# Lab notebook: a 63-residue minibinder for a glycoside hydrolase family 2 catalytic domain

The target is a glycoside hydrolase family 2 catalytic domain-containing protein from Pancrustacea.

Target sequence: MCCVFYRSILEFTRGLDNSRPITFVTSQGVHIDKAVQYMDIICVNRYRAWYSDPGRLDLISYQVERELTNWHDRFKKPVLVTEYGAGAISGMHVLPAVMWTEDYLMLTLKQHFPVFDKLRGEGFLLGEMIWNFADFQTPQEVIRPVRCVKGLFTRERQPKMAAHLTRWRYWSLAANMTGIALPADLMFIGVP

Starting binder: MIIRLPKSKKDAEKKFLEFLRLFDKLLDYYENGDDDDEDPIDEFDSFVKENGGKVFAFFYYPS

Modelled complex:
Amino acid sequence: MCCVFYRSILEFTRGLDNSRPITFVTSQGVHIDKAVQYMDIICVNRYRAWYSDPGRLDLISYQVERELTNWHDRFKKPVLVTEYGAGAISGMHVLPAVMWTEDYLMLTLKQHFPVFDKLRGEGFLLGEMIWNFADFQTPQEVIRPVRCVKGLFTRERQPKMAAHLTRWRYWSLAANMTGIALPADLMFIGVP
Amino acid sequence: MIIRLPKSKKDAEKKFLEFLRLFDKLLDYYENGDDDDEDPIDEFDSFVKENGGKVFAFFYYPS
């Protein structure tokens, strides 16, 4: 996509509301080097241990820290993780965890948390966004149908283990940031 | 898509506490709900649309 197009959209948007930081995210995520110069915030879509180095949950923390730090150091801009996650078929449980199991999704997410906490503390990481709320399938009239199983919930809205892990994560963040009391029923899902 | 971040610590706290309330409602409904309980999915979807369109986002507030 042309840098002039990104520049024009961002300049138009700033003319409407310059009181808030803005960034641009396409349906496929963005870390196009040519476009980064026009954004307030660097958005990163990355699926470590899923598309690259599959099965290497042990590499996630190092690779995530290195990549996010490099984006910030190179461009001197804040960073937002706009997609991370893994696929899981509901009810698939195997130890040790393998790809496509609920255990693998849970462990994938969990390996990111200490790095996100560290980089939040360093001040340049602005947030974390999981892909995705629920599994989906495109309508059959679409030329190339897509089925996604990266949801924390199934298509039928049944929670996977990762939904409960995410609840624990987000309540823990909220309590740490605001001092509010944790829910009495907050459940931590252990890692095997 | 254009992502709008919270303007302040107070705005960020309000937004993610509302998100957590809705997330808890979703989990409780799908695990424990009966025929009489209202499905919270429409309320949740409205909140997400108002706040940038991405689901399960946690924005750290600016210092």

Every structure and every outcome below was computed by a structure prediction model, and none has been confirmed by experiment.

## Trial 1: F58L

Introducing F58L into the binder was predicted to keep its affinity for the target about level. F58 sits in the binder's strand, where its backbone paired with target E128 and its ring lay against target Y170, L173 and M177. L58 kept the backbone pairing and still touched Y170 and L173, but no longer reached M177. Leucine is smaller yet still greasy, which may be why the swap cost little. The starting design remained the current lead.

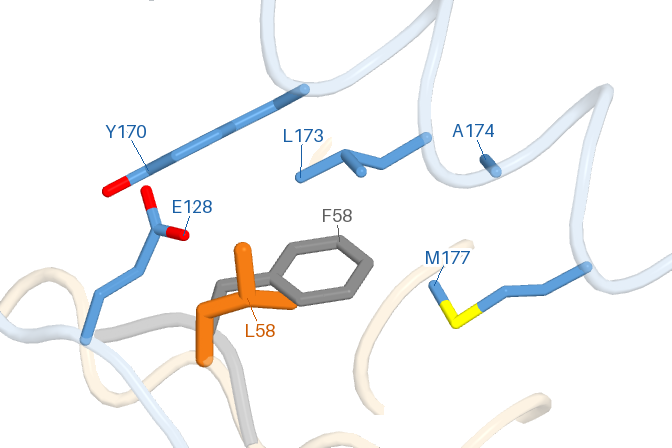
Close-up of F58L with target residues E128, Y170, L173, A174 and M177; the old side chain is gray, the new one orange and the target blue. Here and below, any dashes link polar atoms that lie close in one sampled model; the text counts only contacts that most of the models share.

## Trial 2: K9V/Y60W

The interaction made by the K9V/Y60W variant was predicted to hold about the same strength as the current lead. Position 9, on the first helix, had no lasting contact with the target before or after. Y60, in the loop after the strand, had touched target R120, L125, L126, G127 and E128, with a backbone pairing to L126 and an H-bond to E128. W60 kept only its packing against L126. Tryptophan is aromatic but lacks tyrosine's hydroxyl, so a loss would have been unsurprising; the contacts do not explain the level result. The lead did not change.

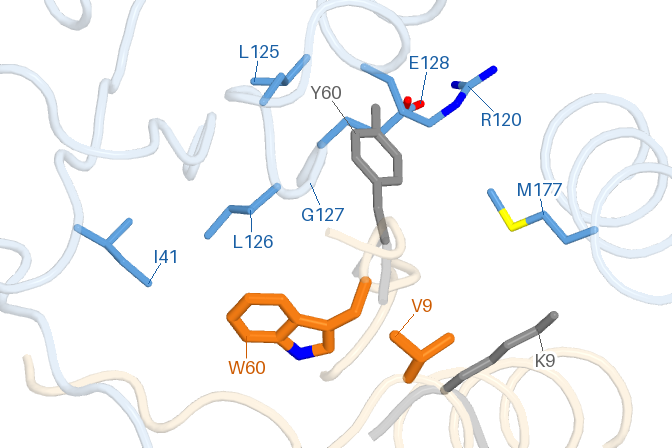
Close-up of Y60W and K9V with target residues I41, R120, L125, L126, G127, E128 and M177.

## Trial 3: F56I/Y61N

By prediction, F56I/Y61N appeared to be roughly neutral. In the strand, F56 had paired its backbone with target I130, made a backbone H-bond to Y170 and packed against F133, L152 and F153. I56 rested on M129 instead. In the loop, Y61 had lain on target M177, whereas the N61 side chain H-bonded to the backbone of R120. The polar contact gained at 61 may have offset packing lost at 56, though the pair was not separated. The starting design stayed in front.

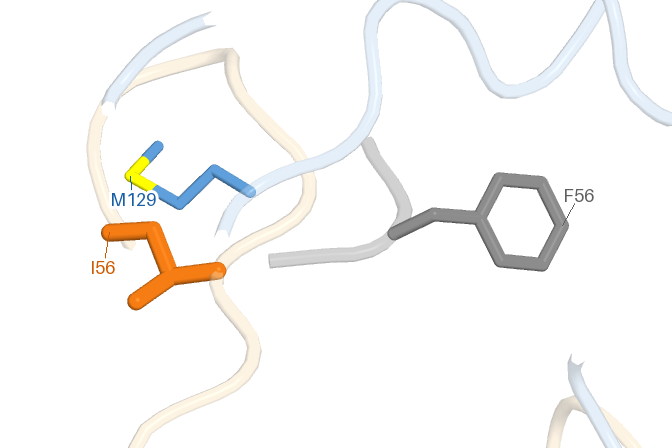
Close-up of F56I with target residue M129, the old binder laid onto the new pose.

## Trial 4: I3F/F59P

Introducing I3F/F59P into the binder was predicted to leave its affinity for the target much as it was. I3, near the binder's start, had touched target V25; the larger F3 reached T23, V25, C43 and T82. At the far end, F59 had packed against L80 and M129, and P59 held on to neither. One plausible reading is that the wider aromatic contact at 3 balanced the loss at 59. Neither replacement was carried forward.

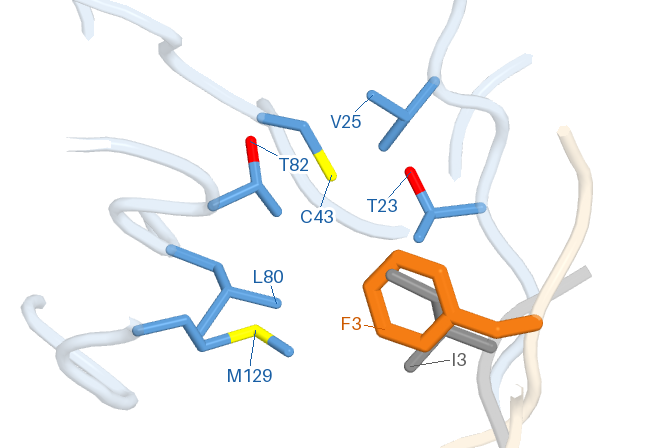
Close-up of I3F with target residues T23, V25, C43, L80, T82 and M129.

## Trial 5: A57S

The interaction made by the A57S variant was predicted to keep about the strength of the current lead. A57, in the strand, had rested on target M129; S57 only grazed E128 and M129. Elsewhere, binder K54 lost its H-bond to the backbone of T82, while F56 picked up N132. Alanine and serine are both small, so little may have been at stake. The lead was unchanged.

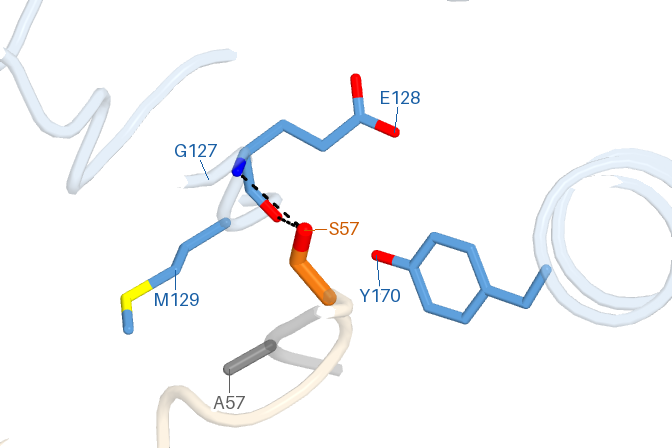
Close-up of A57S with target residues G127, E128, M129 and Y170.

## Trial 6: D11Q/E13Y

By prediction, D11Q/E13Y appeared close to neutral for binding. Both positions lie on the first helix. Position 11 had no lasting contact with either residue. E13 had touched target T178, and Y13 added M177 to that, as the larger aromatic side chain might be expected to do. Binder F59 lost its contact with M129 at the same time, which may have cancelled the gain. The starting design was kept.

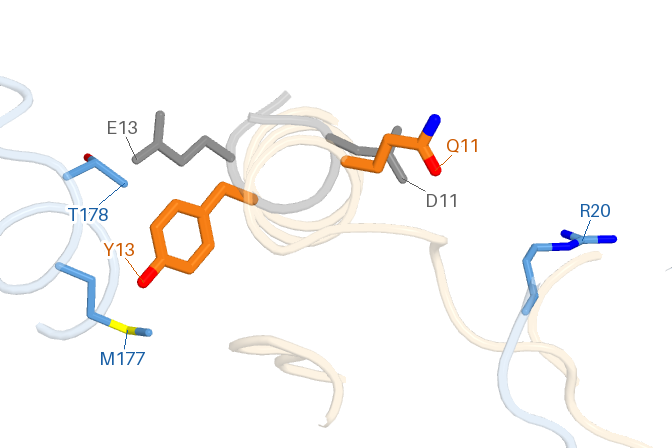
Close-up of E13Y and D11Q with target residues R20, M177 and T178.

## Trial 7: F56W

Introducing F56W into the binder was predicted to keep its affinity for the target about the same. F56's backbone links to target I130 and Y170 disappeared, as did its packing on F133, L152 and F153. W56 merely brushed E128 and M129. New contacts formed elsewhere: R4 with T13, L5 with P21 and F23 with F133. These may have compensated for what the bulkier ring gave up. The lead stood.

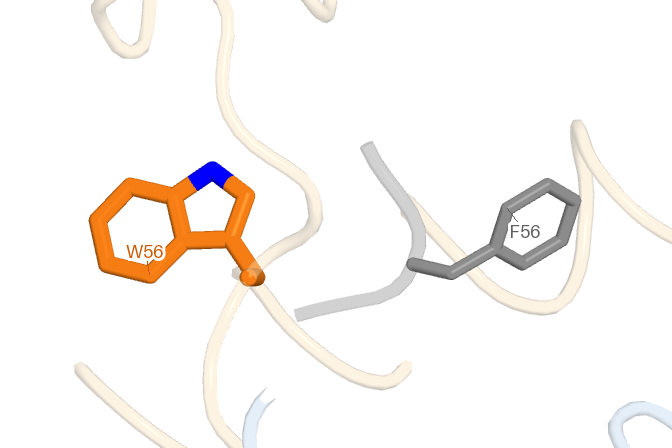
Close-up of F56W, the old binder laid onto the new pose, with no target residue close enough to be drawn.

## Trial 8: F56Y

The interaction made by the F56Y variant was predicted to be about as strong as that of the current lead. Tyrosine is close to phenylalanine in size but adds a polar hydroxyl. Y56 kept the backbone H-bond to target Y170 and packed against M129, without the earlier contacts to I130, F133, L152 and F153. Binder L5 gained a backbone pairing and packing with P21, and P62 reached G123, which may have made up the difference. The starting design still led.

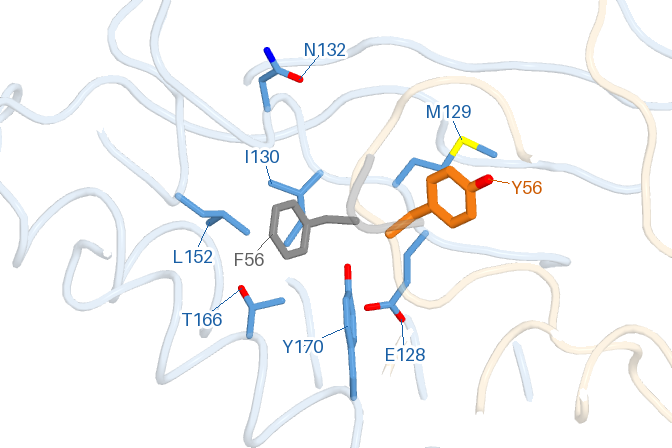
Close-up of F56Y with target residues E128, M129, I130, N132, L152, T166 and Y170.

## Trial 9: Y61S

By prediction, Y61S appeared to leave binding about where it was. Y61 had packed on target M177 from the loop; the much smaller S61 made no lasting contact. F59 also let go of M129. Such a trimmed side chain making so little difference suggests that Y61 contributed little in this pose. The replacement was not retained.

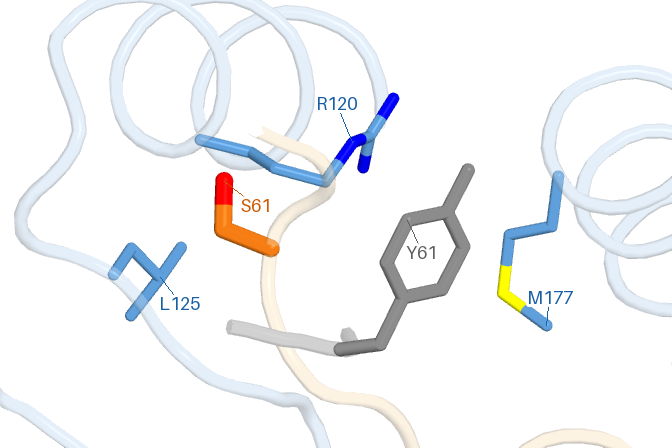
Close-up of Y61S with target residues R120, L125 and M177.

## Trial 10: D24A

Introducing D24A into the binder was predicted to lower its affinity for the target. D24, on the first helix, had formed a salt bridge with target R167 and an H-bond to W171, packing against both. A24 only skimmed R167. Alanine has neither charge nor a polar side chain to replace those links, which probably explains the drop. The lead kept D24.

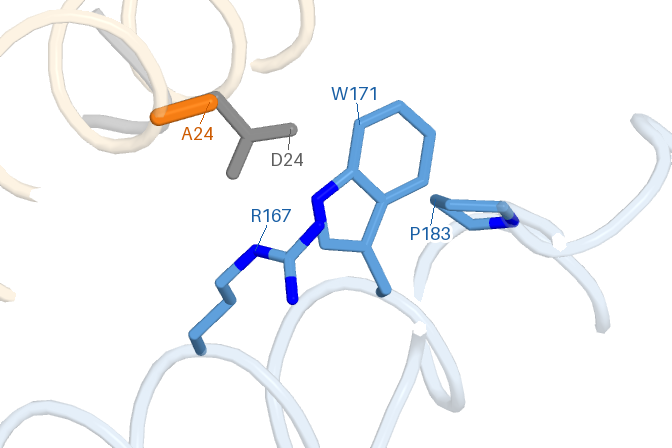
Close-up of D24A with target residues R167, W171 and P183.

## Trial 11: F58K

The interaction made by the F58K variant was predicted to retain about the strength of the current lead. K58 had no lasting contact with the target, so the backbone pairing with E128 and the packing on Y170, L173 and M177 were all gone. Binder K54 also lost its packing on M129. A charged chain replacing a greasy ring might have been expected to hurt, and the contacts do not explain why it did not. The starting design remained in place.

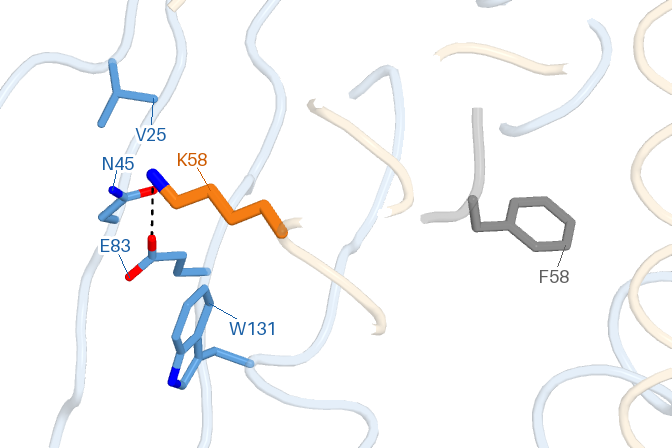
Close-up of F58K with target residues V25, N45, E83 and W131, the old binder laid onto the new pose.

## Trial 12: F23L

By prediction, F23L appeared to be about neutral. F23 faces the target from the first helix and had packed against F153, A163, T166 and R167. L23 kept F153 and R167. The smaller side chain remained greasy, which may be enough here. Nearby, L27 gained H164 while L26 lost F133. The lead did not move.

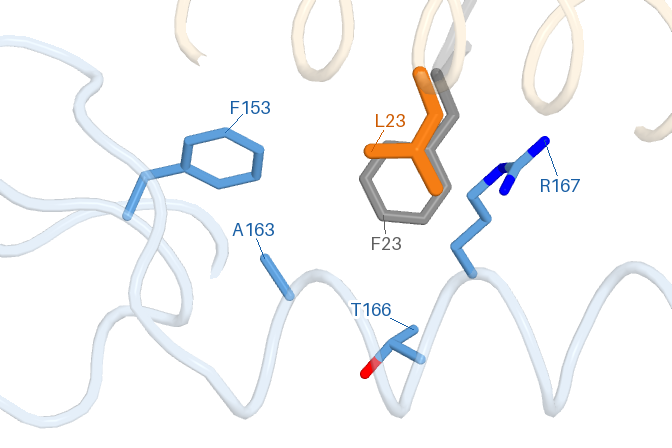
Close-up of F23L with target residues F153, A163, T166 and R167.

## Trial 13: F23D/E31Y

Introducing F23D/E31Y into the binder was predicted to reduce its affinity for the target. D23 only grazed F153 and R167, where F23 had packed firmly. Further along the helix, E31 had been idle, while Y31 packed against P159 and H164 and H-bonded to H164. The loss came despite that new contact, so a small acid replacing a greasy ring at 23 is the likelier cause, though the two were not tested apart. Neither was adopted.

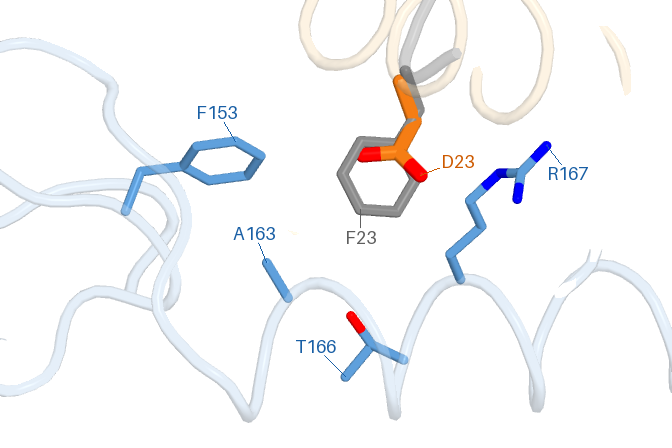
Close-up of F23D with target residues F153, A163, T166 and R167.

## Trial 14: I3A/F56Y

The interaction made by the I3A/F56Y variant was predicted to match the current lead approximately. A3 barely met target T23, losing I3's contact with V25. Y56 skimmed E128, M129 and Y170, a looser fit than the same residue showed in trial 8. Isoleucine's bulk at 3 therefore seems to matter little in this setting. The starting design was still the lead.

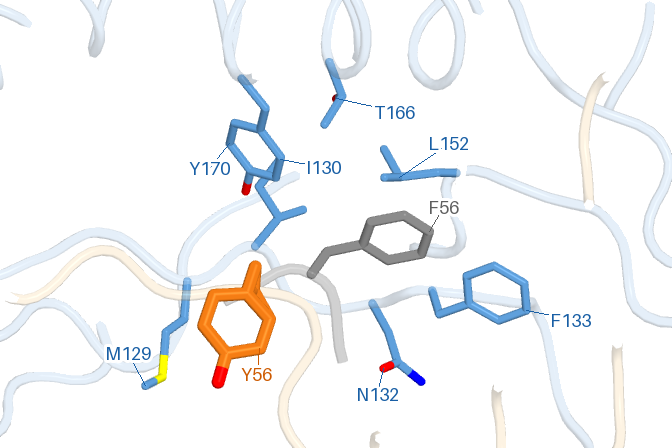
Close-up of F56Y with target residues M129, I130, N132, F133, L152, T166 and Y170.

## Trial 15: R4K/F59Y

By prediction, R4K/F59Y appeared to boost binding. R4 had sat near target R20, a like charge; K4 still packed there but also formed a salt bridge with D17. F59 had touched L80 and M129. Y59 packed against R120, L125, L126, G127, E128 and L173, paired its backbone with L126 and H-bonded to E128. These largely match what Y60 did in the starting design, as though the strand's end had slipped along by a residue. Tyrosine's mix of ring and hydroxyl may suit this partly polar patch, but the two replacements were not separated. Both were carried into the new lead.

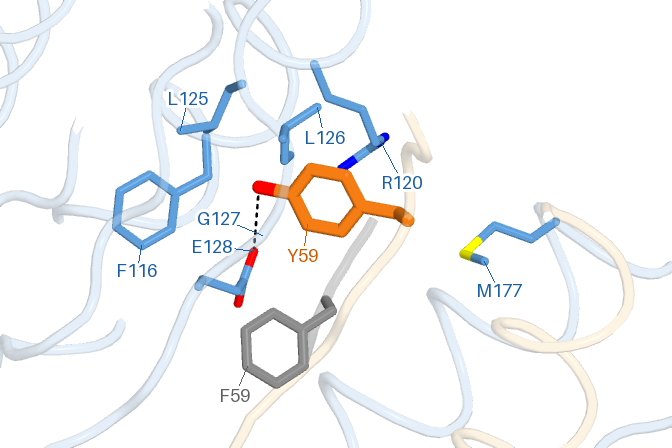
Close-up of F59Y with target residues F116, R120, L125, L126, G127, E128 and M177, the old binder laid onto the new pose.

## Trial 16: F56P

Introducing F56P into the binder was predicted to raise its affinity for the target. In the current lead, F56 touched only M129. P56 gave that up and made a backbone H-bond to Y170. Around it, binder F19 gained F133 and F44 gained F153 and R157, while Y61 lost P21 and P62 lost L126. The added aromatic packing from F19 and F44 may account for the gain. F56P joined the lead.

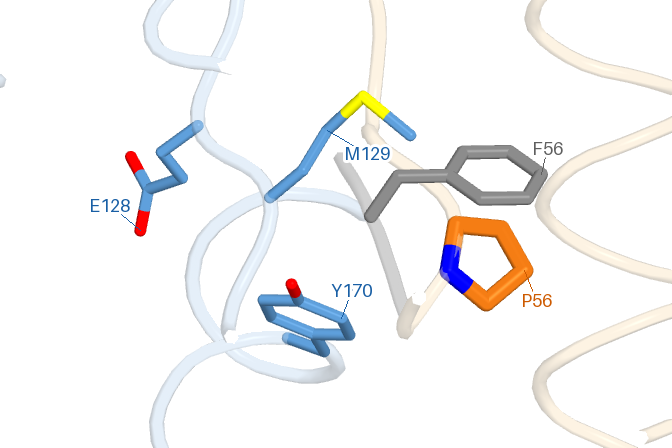
Close-up of F56P with target residues E128, M129 and Y170.

## Trial 17: F23L/A57F

The interaction made by the F23L/A57F variant was predicted to gain strength over the current lead. L23 kept F133, F153 and R167 but dropped A163 and T166. A57 had rested on M129; F57 paired its backbone with E128 and packed against Y170 and L173, much as F58 had in the starting design. The large greasy ring against L173 and Y170 is a likely contributor. F23L alone had been level on the earlier lead, but A57F was never tried alone, so the credit stays shared. Both were kept.

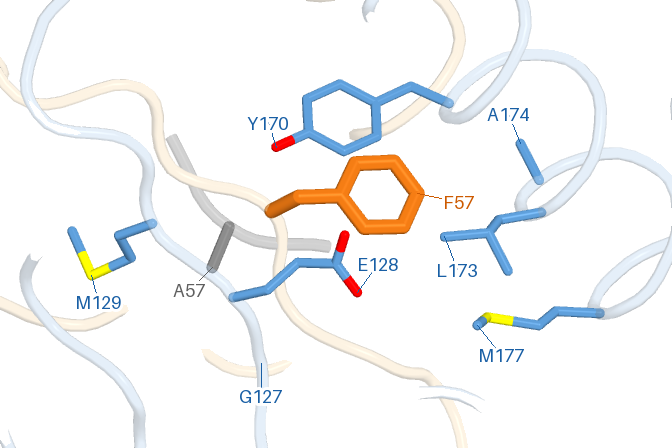
Close-up of A57F with target residues G127, E128, M129, Y170, L173, A174 and M177.

## Trial 18: F16L

By prediction, F16L appeared to compromise binding. F16, on the first helix, packed against target A174, M177 and T178; L16 lost T178. Contacts from M1 to M129, K9 to T178 and E13 to I180 went too, although I3 and L5 gained some. Leucine's smaller, non-aromatic side chain probably fills this site less well. F16 stayed.

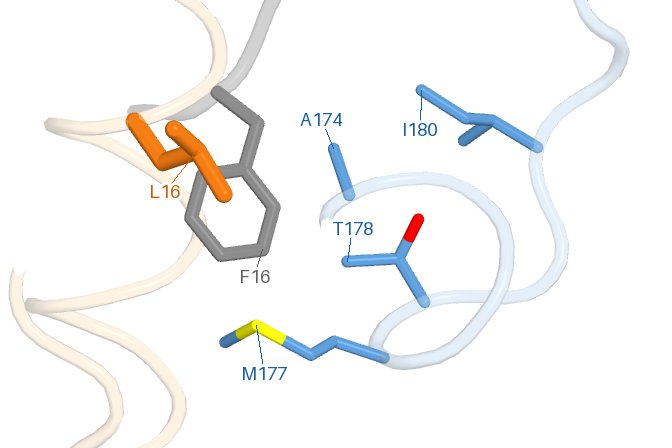
Close-up of F16L with target residues A174, M177, T178 and I180.

## The final design

The best design carries R4K, F23L, F56P, A57F and F59Y, and was predicted to bind far more strongly than the starting binder.

Final binder: MIIKLPKSKKDAEKKFLEFLRLLDKLLDYYENGDDDDEDPIDEFDSFVKENGGKVPFFYYYPS

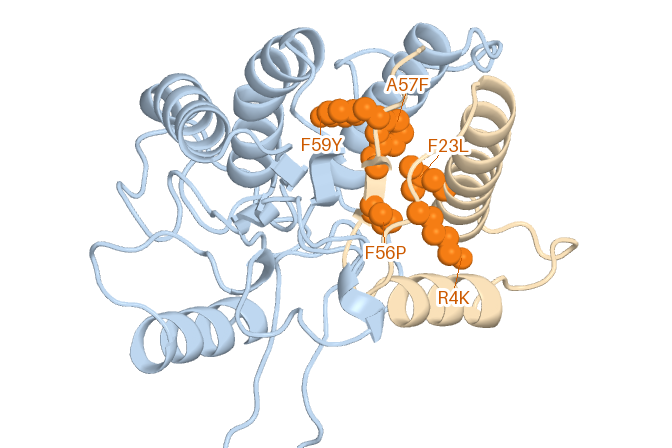
The whole final complex, with the target pale blue, the binder pale orange and the side chains that differ from the start shown as orange spheres.

## What this target wants from a binder

The predictions favor a first helix that presents a greasy face with an acid set into it. D24 should stay acidic to meet target R167 and W171. F16 should stay a large aromatic against A174, M177 and T178. Position 23 accepts phenylalanine or leucine beside F153 and R167; aspartate there is best avoided, with the caution that it was tested only alongside E31Y.

In the strand and the loop after it, what counts seems to be which residue meets which patch. In the final pose, F57 covers Y170 and L173, and Y59 meets R120 through E128, where a ring with a hydroxyl looks suitable. Both arrived with partners, so their separate worth is unproven. Position 56 tolerated isoleucine, tryptophan and tyrosine without clear benefit, and proline helped only once Y59 and K4 were present. Replacements at 58 were level in the starting pose, but F58 now touches L80 and M129, so that tolerance may not carry over.

At position 4, lysine is acceptable, but its salt bridge with D17 is absent from the final contacts, so its value is uncertain. K54, which reaches E83 and the backbone of T82, was never replaced; keeping its positive charge is a sensible inference, not a tested result.